# An antibody Fv against Immunity protein 22

Target, Immunity protein 22 from Pseudomonadales: MPHPRQETLNHPDALDCTVYRPDEQDPDAEEQDLGDAKVLITGAFETPLDWDAHQREDYFGEEDPTHFVTAHIECLAKPATKAFFMAESGDYVAVQASLDEVVMYYVYDHEETDHGRHYVLIRDDEEL

Starting Fv: VH: EVQLVESGPGLVQPSQSLSITCTVSGFPKTPYADHWVRQSPGKGLEWLGVIAYDGEKLYNAAFISRLSITKDNSKSQVFFKMNSLQPNDTAVYYCDRVEYGRPVSDYWGQGTLVTVSA VL: DVLMTQSPLSLPVSLGDQASISCRSSQTLLLSSNINVLEWYLQKPGQSPKLLIYKASNREYGVPDRFSGSGSGTDFTLKISRVEAEDLGVYYCFQGWDDTATFGGGTKLEIK

This is the structural model for those sequences.
């Protein structure tokens, strides 16, 4: 069976992206460009069935729930090399949605699973 | 806590093969890569190769013709095999796991001495 | 292959001195993302190596702030502002950013 990483890298719907990491010490500093990756957006984020309304409100905060999506992200650098990285909560993902359009996402959450790391991203409509 | 233990033969005759097993305790929480490094007596560190969590491998070009690195994820083991040993292959052999996360974690085994008879 | 050259090979010091160790690579270690993929390791006598510095200047967790890494591209430096007894051993630089990896030849930090 193919490794989950290779399934994402080779997926026909995967999009080119670049991952950026904000400076934790200086929010005015430029984000660090971690490098290029593939992102596969898998659908709308759905909260666990056992959450009550308070848990859902706490999770989404003031963000529009319809902007939350699930995704896989895999960097292009080989895992055997020191150039390898993983996107993490707090990162920005600049997705090449079309030839002329880059769509920004914010990495909200992630979880390690038996099928690799699953991400929850927020589409950032306010960024031009 | 991640711990690595190398298990090897100790003494090897010239022209024979070396097999070392690195057993890793604990389950990885993030993607990782397992490196093999050796150190000849009184000398520096020499990188031999790496196998990553997805099975990708890289080998030191000087060793690629006689080196094989494999793994068994179900047993949490990494296997190092090197053919055609000669006395100058006498060294301490280390396995080293790098786990990619926040922060990056680096774990070394204690090393195993392999002596190739003169 | 990327050649990693360290100097000096041996660095005798008195406790409390500043120490400076150089590492030069035959190829740039600077990625297009402006990250230098260079690491520093310390091997104390009778021990396995231990990571000190990654990405040229970032201290690993638990490494004292008297250790600092600097440099970019092909020229890198590790500095120890005040050498202590537990700092003695052999220091190695290391690169592994592409399809190969290489240790430097090592620098032995020892008491005069």
């Amino acid at each position: 069976m193919p490794h989950p990483r290779q399934e994402t890298l080779n997926h026909p719907d995967a999009l080119d992206c670049t991952v950026y990491r904000p400076d934790e010490q200086d929010p005015d500093a430029e984000e660090q460009d971690l490098g290029d990756a593939k992102v596969l957006i898998t659908g709308a984020f759905e909260t666990p069935l056992d959450w009550d309304a308070h848990q859902r409100e706490d999770y989404f905060g003031e963000e529009d729930p319809t902007h939350f999506v699930t995704a896989h992200i895999e960097c292009l650098a080989k895992p055997a090399t020191k150039a390898f990285f993983m996107a993490e909560s707090g990162d920005y993902v600049a997705v090449q949605a079309s030839l002329d359009e880059v769509v920004m996402y914010y990495v909200y959450d992630h979880e390690e699973t038996d099928h690799g790391r699953h991400y929850v991203l927020i589409r950032d409509d306010e960024e031009l | 806590e991640v711990q690595l233990v190398e298990s090897g033969p100790g003494l090897v005759q010239p022209s024979q093969s070396l097999s070392i097993t690195c057993t890793v305790s604990g389950f990885p929480k993030t993607p990782y890569a397992d490196h093999w490094v050796r150190q000849s007596p009184g000398k520096g560190l020499e990188w031999l190769g790496v196998i990553a969590y997805d099975g990708e491998k890289l080998y030191n070009a000087a060793f690629i013709s006689r080196l094989s690195i494999t793994k068994d994820n179900s047993k949490s083991q990494v296997f190092f095999k090197m053919n055609s040993l000669q006395p100058n292959d006498t060294a301490v052999y280390y396995c080293d796991r790098v786990e990619y996360g926040r922060p990056v974690s680096d774990y070394w085994g204690q090393g195993t001495l392999v002596t190739v008879s003169a | 292959d990327v050649l990693m050259t360290q100097s000096p090979l041996s660095l005798p010091v008195s406790l409390g001195d500043q120490a400076s160790i150089s590492c030069r690579s035959s190829q740039t270690l600077l990625l297009s993302s402006n990250i230098n993929v260079l690491e520093w390791y310390l091997q104390k006598p009778g021990q396995s190596p231990k990571l000190l510095i990654y990405k040229a200047s970032n201290r690993e967790y638990g490494v004292p702030d008297r250790f600092s890494g600097s440099g970019s591209g092909t020229d890198f430096t590790l500095k120890i502002s005040r050498v202590e007894a537990e700092d003695l051993g052999v220091y190695y630089c290391f690169q592994g950013w592409d399809d190969t990896a290489t240790f430097g030849g090592g620098t032995k930090l020892e008491i005069k």

The site centred on a target loop running from Ala77 to Glu88, flanked by His3, Arg5 and a stretch around Asp33. At the start, VH covered Pro79, Ala80 and Phe84, while VL surrounded Lys82.

Every structure and binding effect described here was computed, and none was measured. Binder residues are marked VH or VL and numbered sequentially along each chain, rather than by an antibody scheme. Unmarked residues belong to the target.

## The VH loops over Pro79 and Phe84

Predicted affinity after VH tyrosine 53 to aspartate and VH glycine 101 to tyrosine was sharply reduced. VH Tyr53 had rested against His3, Pro79 and Phe84, while VH Gly101 only grazed Glu88. The mutant could not be placed reliably, so the cost of losing one ring could not be separated from that of adding another.

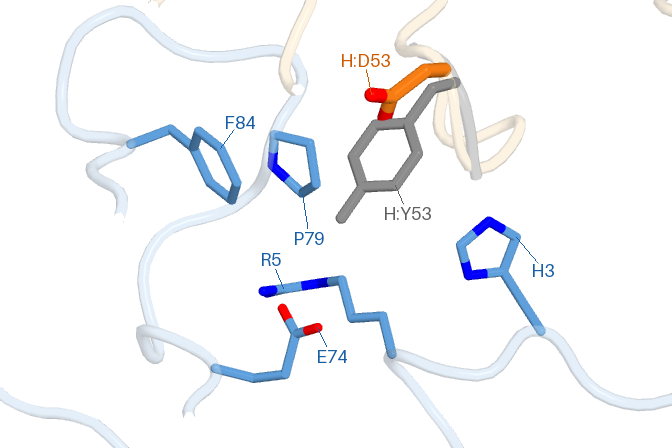
VH tyrosine 53 to aspartate, overlaid on the earlier pose near His3, Pro79 and Phe84, with the old side chain gray, the new one orange and target residues blue. Here and below, any dashes link polar atoms that lie close in one sampled model; a bond that most other predictions lack is treated as absent in the text.

With VH valine 98 to tryptophan and VH tyrosine 100 to glycine, modelled binding suffered. The tryptophan lay against Thr81 and Lys82, where valine had hardly reached Lys82. Glycine, however, gave up the tyrosine's packing on Phe84 and its hydrogen bonds to the Pro79 and Thr81 backbone. Those losses probably outweighed the gains, which included a salt bridge from VL Asp99 to Lys78.

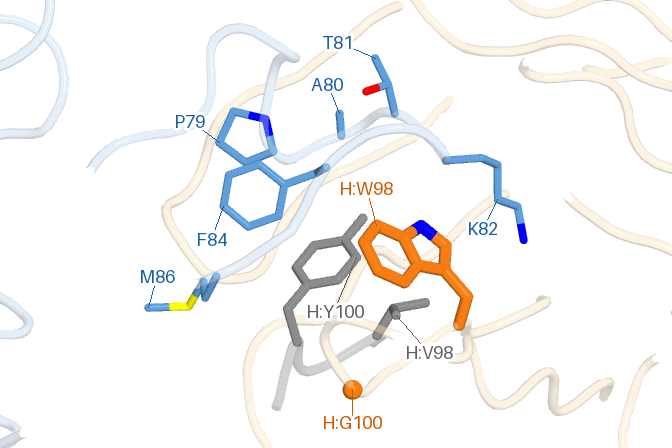
VH valine 98 to tryptophan and VH tyrosine 100 to glycine, beside Pro79, Thr81, Lys82 and Phe84.

Pairing VH tyrosine 100 to phenylalanine with VL phenylalanine 94 to lysine amounted to a predicted downgrade. VH Phe100 still met Phe84 but had no hydroxyl for hydrogen bonding. At VL 94, a ring that had packed against Lys82 became a like charge beside it, and the backbone hydrogen bond from VL Gly96 to Lys82 disappeared. Repulsion was a plausible cause, though neither substitution was tested alone.

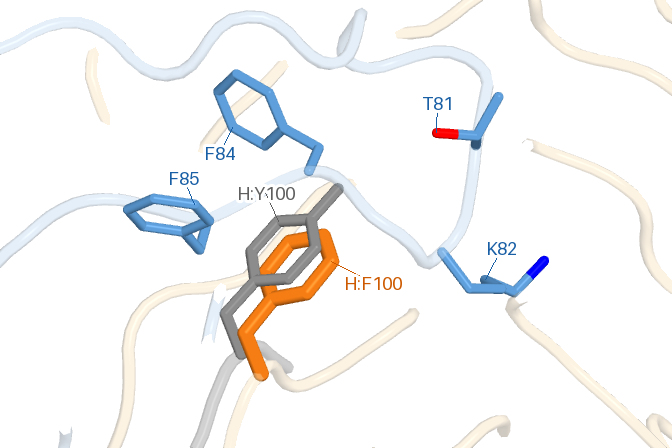
VH tyrosine 100 to phenylalanine near Thr81 and Phe84, with the old binder overlaid on the new pose.

Computed affinity following VH alanine 33 to isoleucine turned out lower. Alanine had lightly touched Pro79 and Ala80, and isoleucine merely brushed Pro79. The pose moved, taking VH Pro31 off Phe84 and VH Ala52 off Ala80, which suggested too little room for a branched side chain.

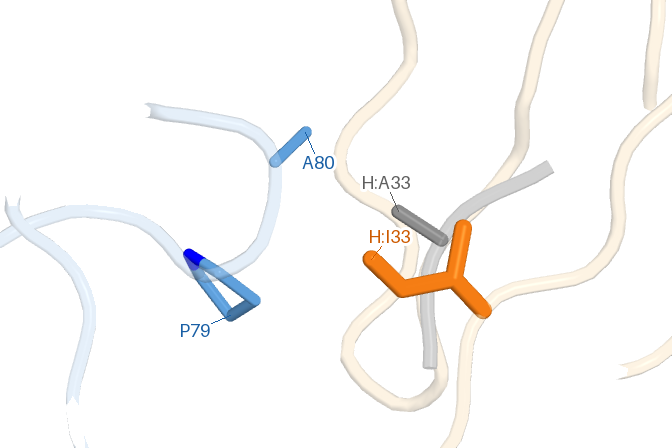
VH alanine 33 to isoleucine, next to Pro79 and Ala80.

Per the model, VH valine 50 to proline moved binding downward relative to the best design so far. Both residues packed against Ala80, but VH Tyr53 lost His3 and VH Asp54 lost Pro79. Proline restricts the backbone and lacks an amide hydrogen, so it may have distorted the adjoining CDR-H2 loop.

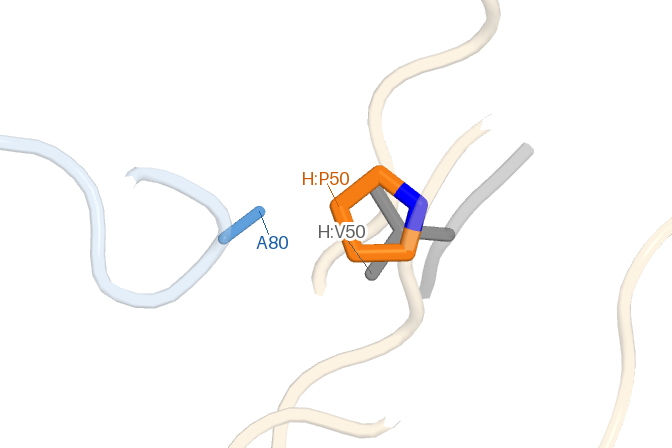
VH valine 50 to proline, facing Ala80.

Expected affinity after VH aspartate 54 to lysine and VH tyrosine 100 to glycine was greatly reduced. The aspartate had lain against His3 and Pro79, and the tyrosine had bridged Pro79, Thr81 and Phe84. No dependable pose emerged to show which loss mattered more.

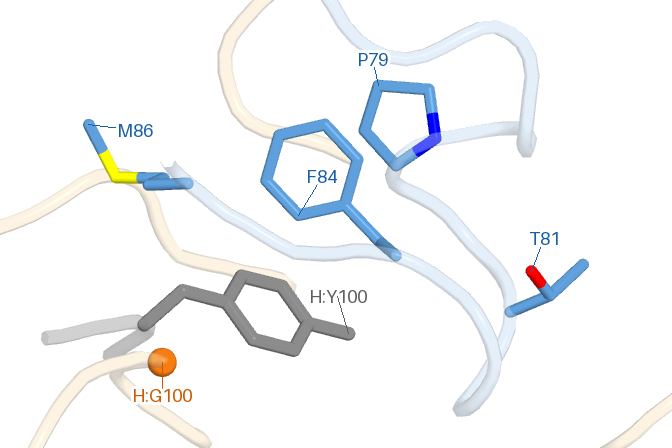
VH tyrosine 100 to glycine, overlaid on the earlier pose by Pro79, Thr81 and Phe84.

## CDR-L1 and the neighbouring VH loops

As for VH lysine 29 to glutamate with VL isoleucine 35 to alanine, predicted binding was essentially unaffected. The original residues had only skimmed Glu112 and Asp33, respectively, and their replacements made no lasting contact. Apparently there had been little to lose.

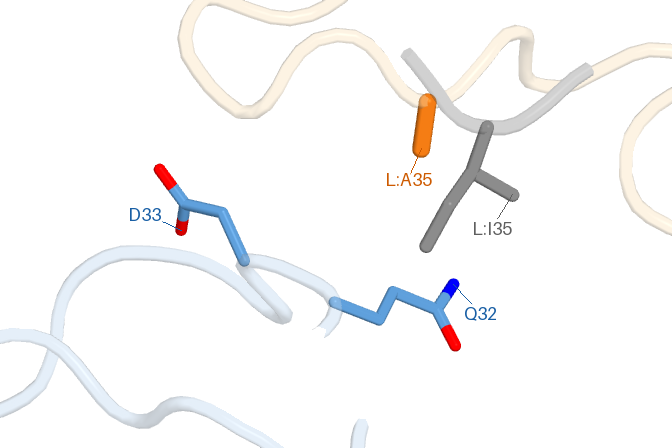
VL isoleucine 35 to alanine, near Gln32 and Asp33.

VL serine 33 to alanine counted as a roughly neutral substitution in the model. Serine had packed against Asp33, whereas alanine just reached Asp36 in a shifted pose. Gains, including a salt bridge from VH Glu56 to Arg5, seemed to offset lost packing on His3, Ala80 and Phe84. The starting Fv remained the best design so far.

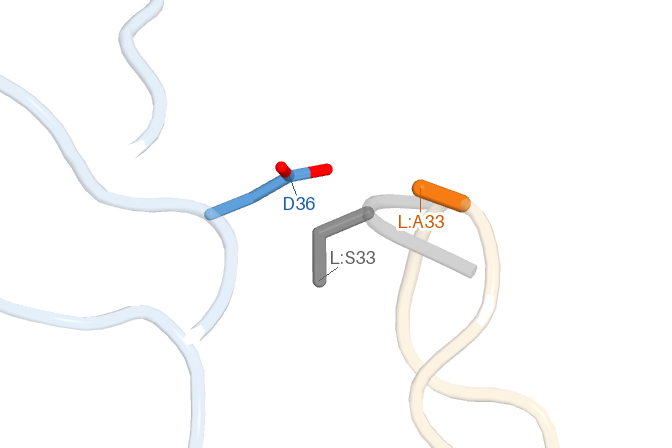
VL serine 33 to alanine near Asp36, with the old binder overlaid on the new pose.

Predicted affinity following VH glycine 101 to asparagine and VL serine 32 to threonine turned out higher. Asparagine grazed Glu88 as glycine had, and neither residue at VL 32 held a steady contact, so the contacts did not explain the gain. Both substitutions were carried forward.

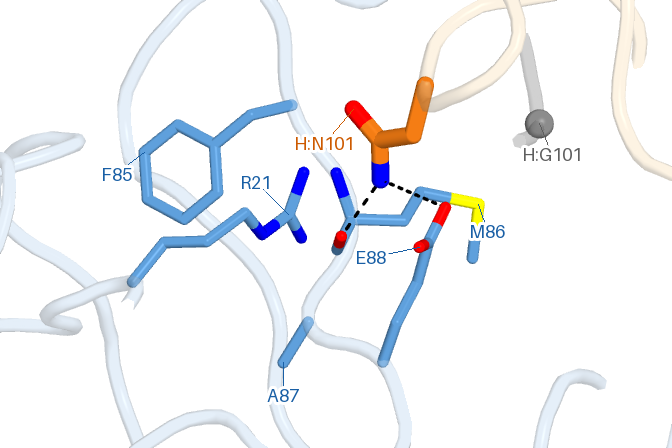
VH glycine 101 to asparagine, near Arg21, Met86 and Glu88.

VH tyrosine 100 to leucine with VL leucine 31 to tyrosine moved modelled binding upward from the best design so far. VH Leu100 traded a hydrogen bond to the Pro79 backbone for packing on Pro79 and kept Phe84, suggesting that nonpolar contact could serve here without a hydroxyl. VL Tyr31 met Ala83 as leucine had. Nearby, VL Ser33 stopped packing on Asp33, but VL Thr32 and VL Asn34 gained hydrogen bonds to that residue's backbone. Both substitutions were kept, with the credit undivided.

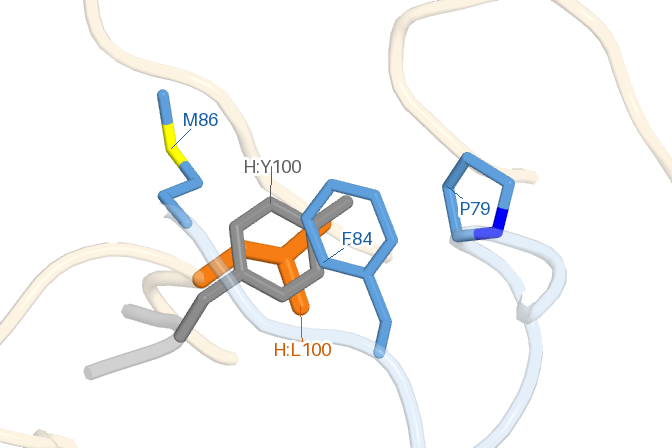
VH tyrosine 100 to leucine, beside Pro79, Phe84 and Met86.

## The surface around Ala80

Computed affinity after VH alanine 52 to glutamate and VH tyrosine 53 to glycine was severely reduced. The alanine had fitted against Pro79 and Ala80, and the tyrosine against His3 and Pro79. The mutant had no trustworthy pose. Forcing a charge onto a nonpolar patch and removing the adjacent ring could each have contributed.

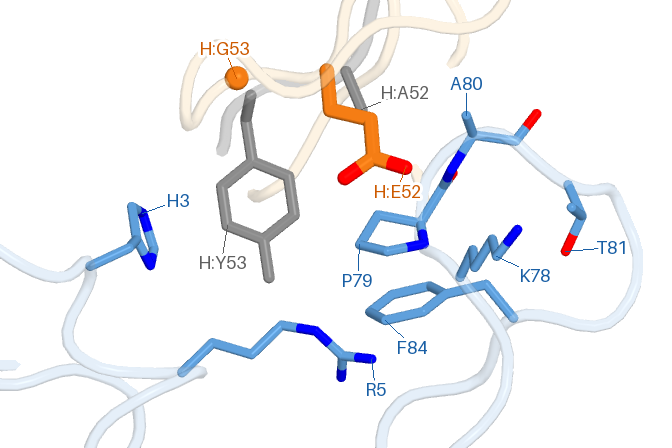
VH alanine 52 to glutamate and VH tyrosine 53 to glycine, overlaid on the earlier pose near His3, Pro79 and Ala80.

In the case of VH tyrosine 53 to aspartate with VH glutamate 56 to leucine, predicted binding suffered badly. The aspartate left His3 and Pro79 and scarcely reached Met86. As the pose shifted, the leucine met His3, Arg5 and Pro79, where glutamate had met Lys78 and Ala80. VH Asp54 also lost a salt bridge to Arg5 present in the best design so far. The leucine's new packing apparently could not make up for these losses.

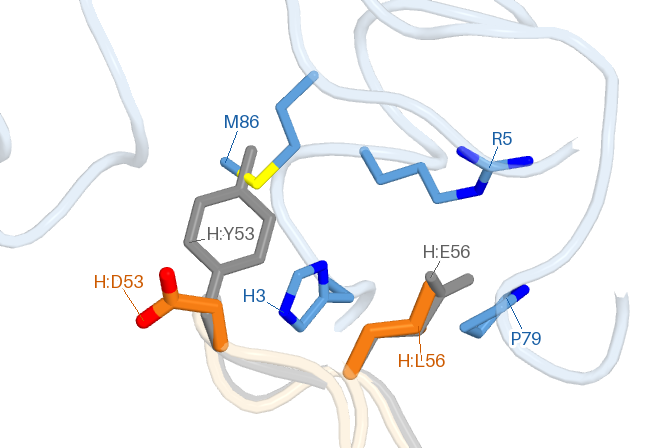
VH tyrosine 53 to aspartate and VH glutamate 56 to leucine near His3, Arg5, Pro79 and Met86, with the old binder overlaid on the new pose.

Combining VH leucine 58 to phenylalanine with VL serine 33 to aspartate was a large predicted downgrade. Phenylalanine kept leucine's contact with Ala80 and added Lys78. The aspartate, however, put a negative charge near the target's Asp33 and Asp36. The salt bridge to Arg5 went, as did hydrogen bonds from VL Thr32 to Asp33 and from VH Asn101 to Arg117. Since uncharged alanine had been tolerated at VL 33, repulsion was the likelier explanation, although the phenylalanine was not tested separately.

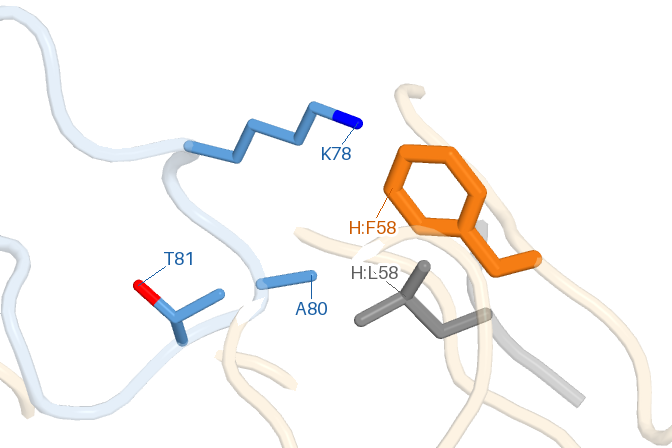
VH leucine 58 to phenylalanine, by Lys78, Ala80 and Thr81.

Modelled affinity following VH histidine 35 to tyrosine turned out higher. Histidine had only brushed Ala80 and Lys82. The longer tyrosine hydrogen-bonded to the Ala80 backbone and packed against Lys82, probably filling underused space. Elsewhere, VL Ser33 gained hydrogen bonds to Asp33, and VH Asp54 packed against Arg5. The substitution was kept.

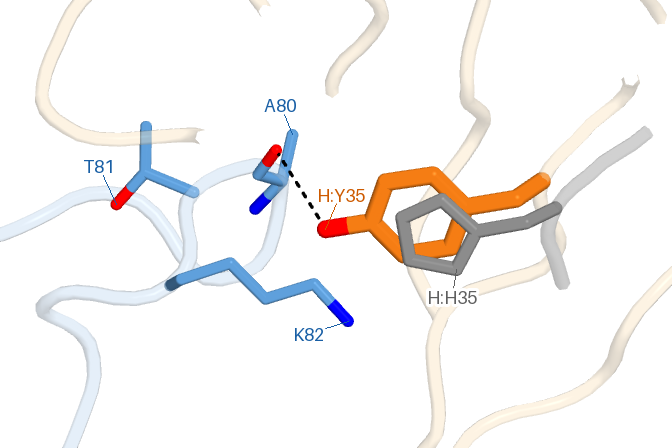
VH histidine 35 to tyrosine, beside Ala80, Thr81 and Lys82.

## The assembled interface

The best design overall carried VH Tyr35, VH Leu100, VH Asn101, VL Tyr31 and VL Thr32. It was predicted to bind far better than the starting Fv, with a confidently modelled interface.

Final Fv: VH: EVQLVESGPGLVQPSQSLSITCTVSGFPKTPYADYWVRQSPGKGLEWLGVIAYDGEKLYNAAFISRLSITKDNSKSQVFFKMNSLQPNDTAVYYCDRVELNRPVSDYWGQGTLVTVSA VL: DVLMTQSPLSLPVSLGDQASISCRSSQTLLYTSNINVLEWYLQKPGQSPKLLIYKASNREYGVPDRFSGSGSGTDFTLKISRVEAEDLGVYYCFQGWDDTATFGGGTKLEIK

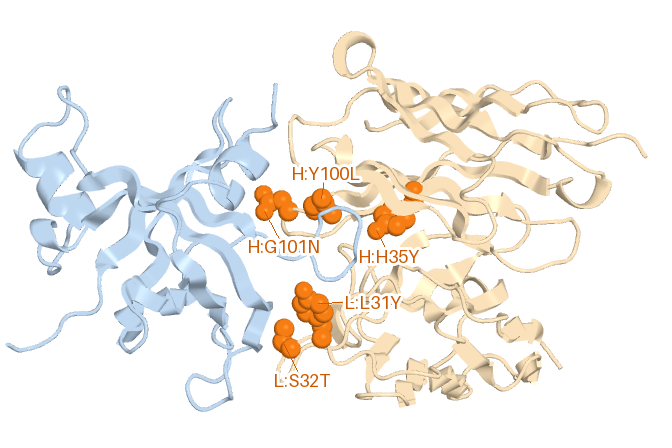
The final complex, with the target pale blue, the binder pale orange and side chains that differ from the start shown as orange spheres.

## What this target wants from a binder

The predictions favored close, largely nonpolar cover of Pro79, Ala80 and Phe84: small residues at VH 33 and 52, valine at VH 50, tyrosine at VH 53 and leucine at VH 100. Tyrosine at VH 35, the only gain traced to a single substitution, linked Ala80 to Lys82. That lysine was also held by the ring of VL Phe94, the charge of VL Glu39 and the backbone of VL Gly96.

At the rim, the models favored VH Asp54 opposite Arg5, VH Asn101 reaching Arg117, and neutral polar residues at VL 32 to 34 for hydrogen bonding to Asp33.

Predicted binding fell with extra bulk at VH 33 or proline at VH 50. It also fell, always in paired substitutions, with removal of VH Tyr53, glycine at VH 100, a positive charge beside Lys82 or a negative charge facing Asp33 and Asp36.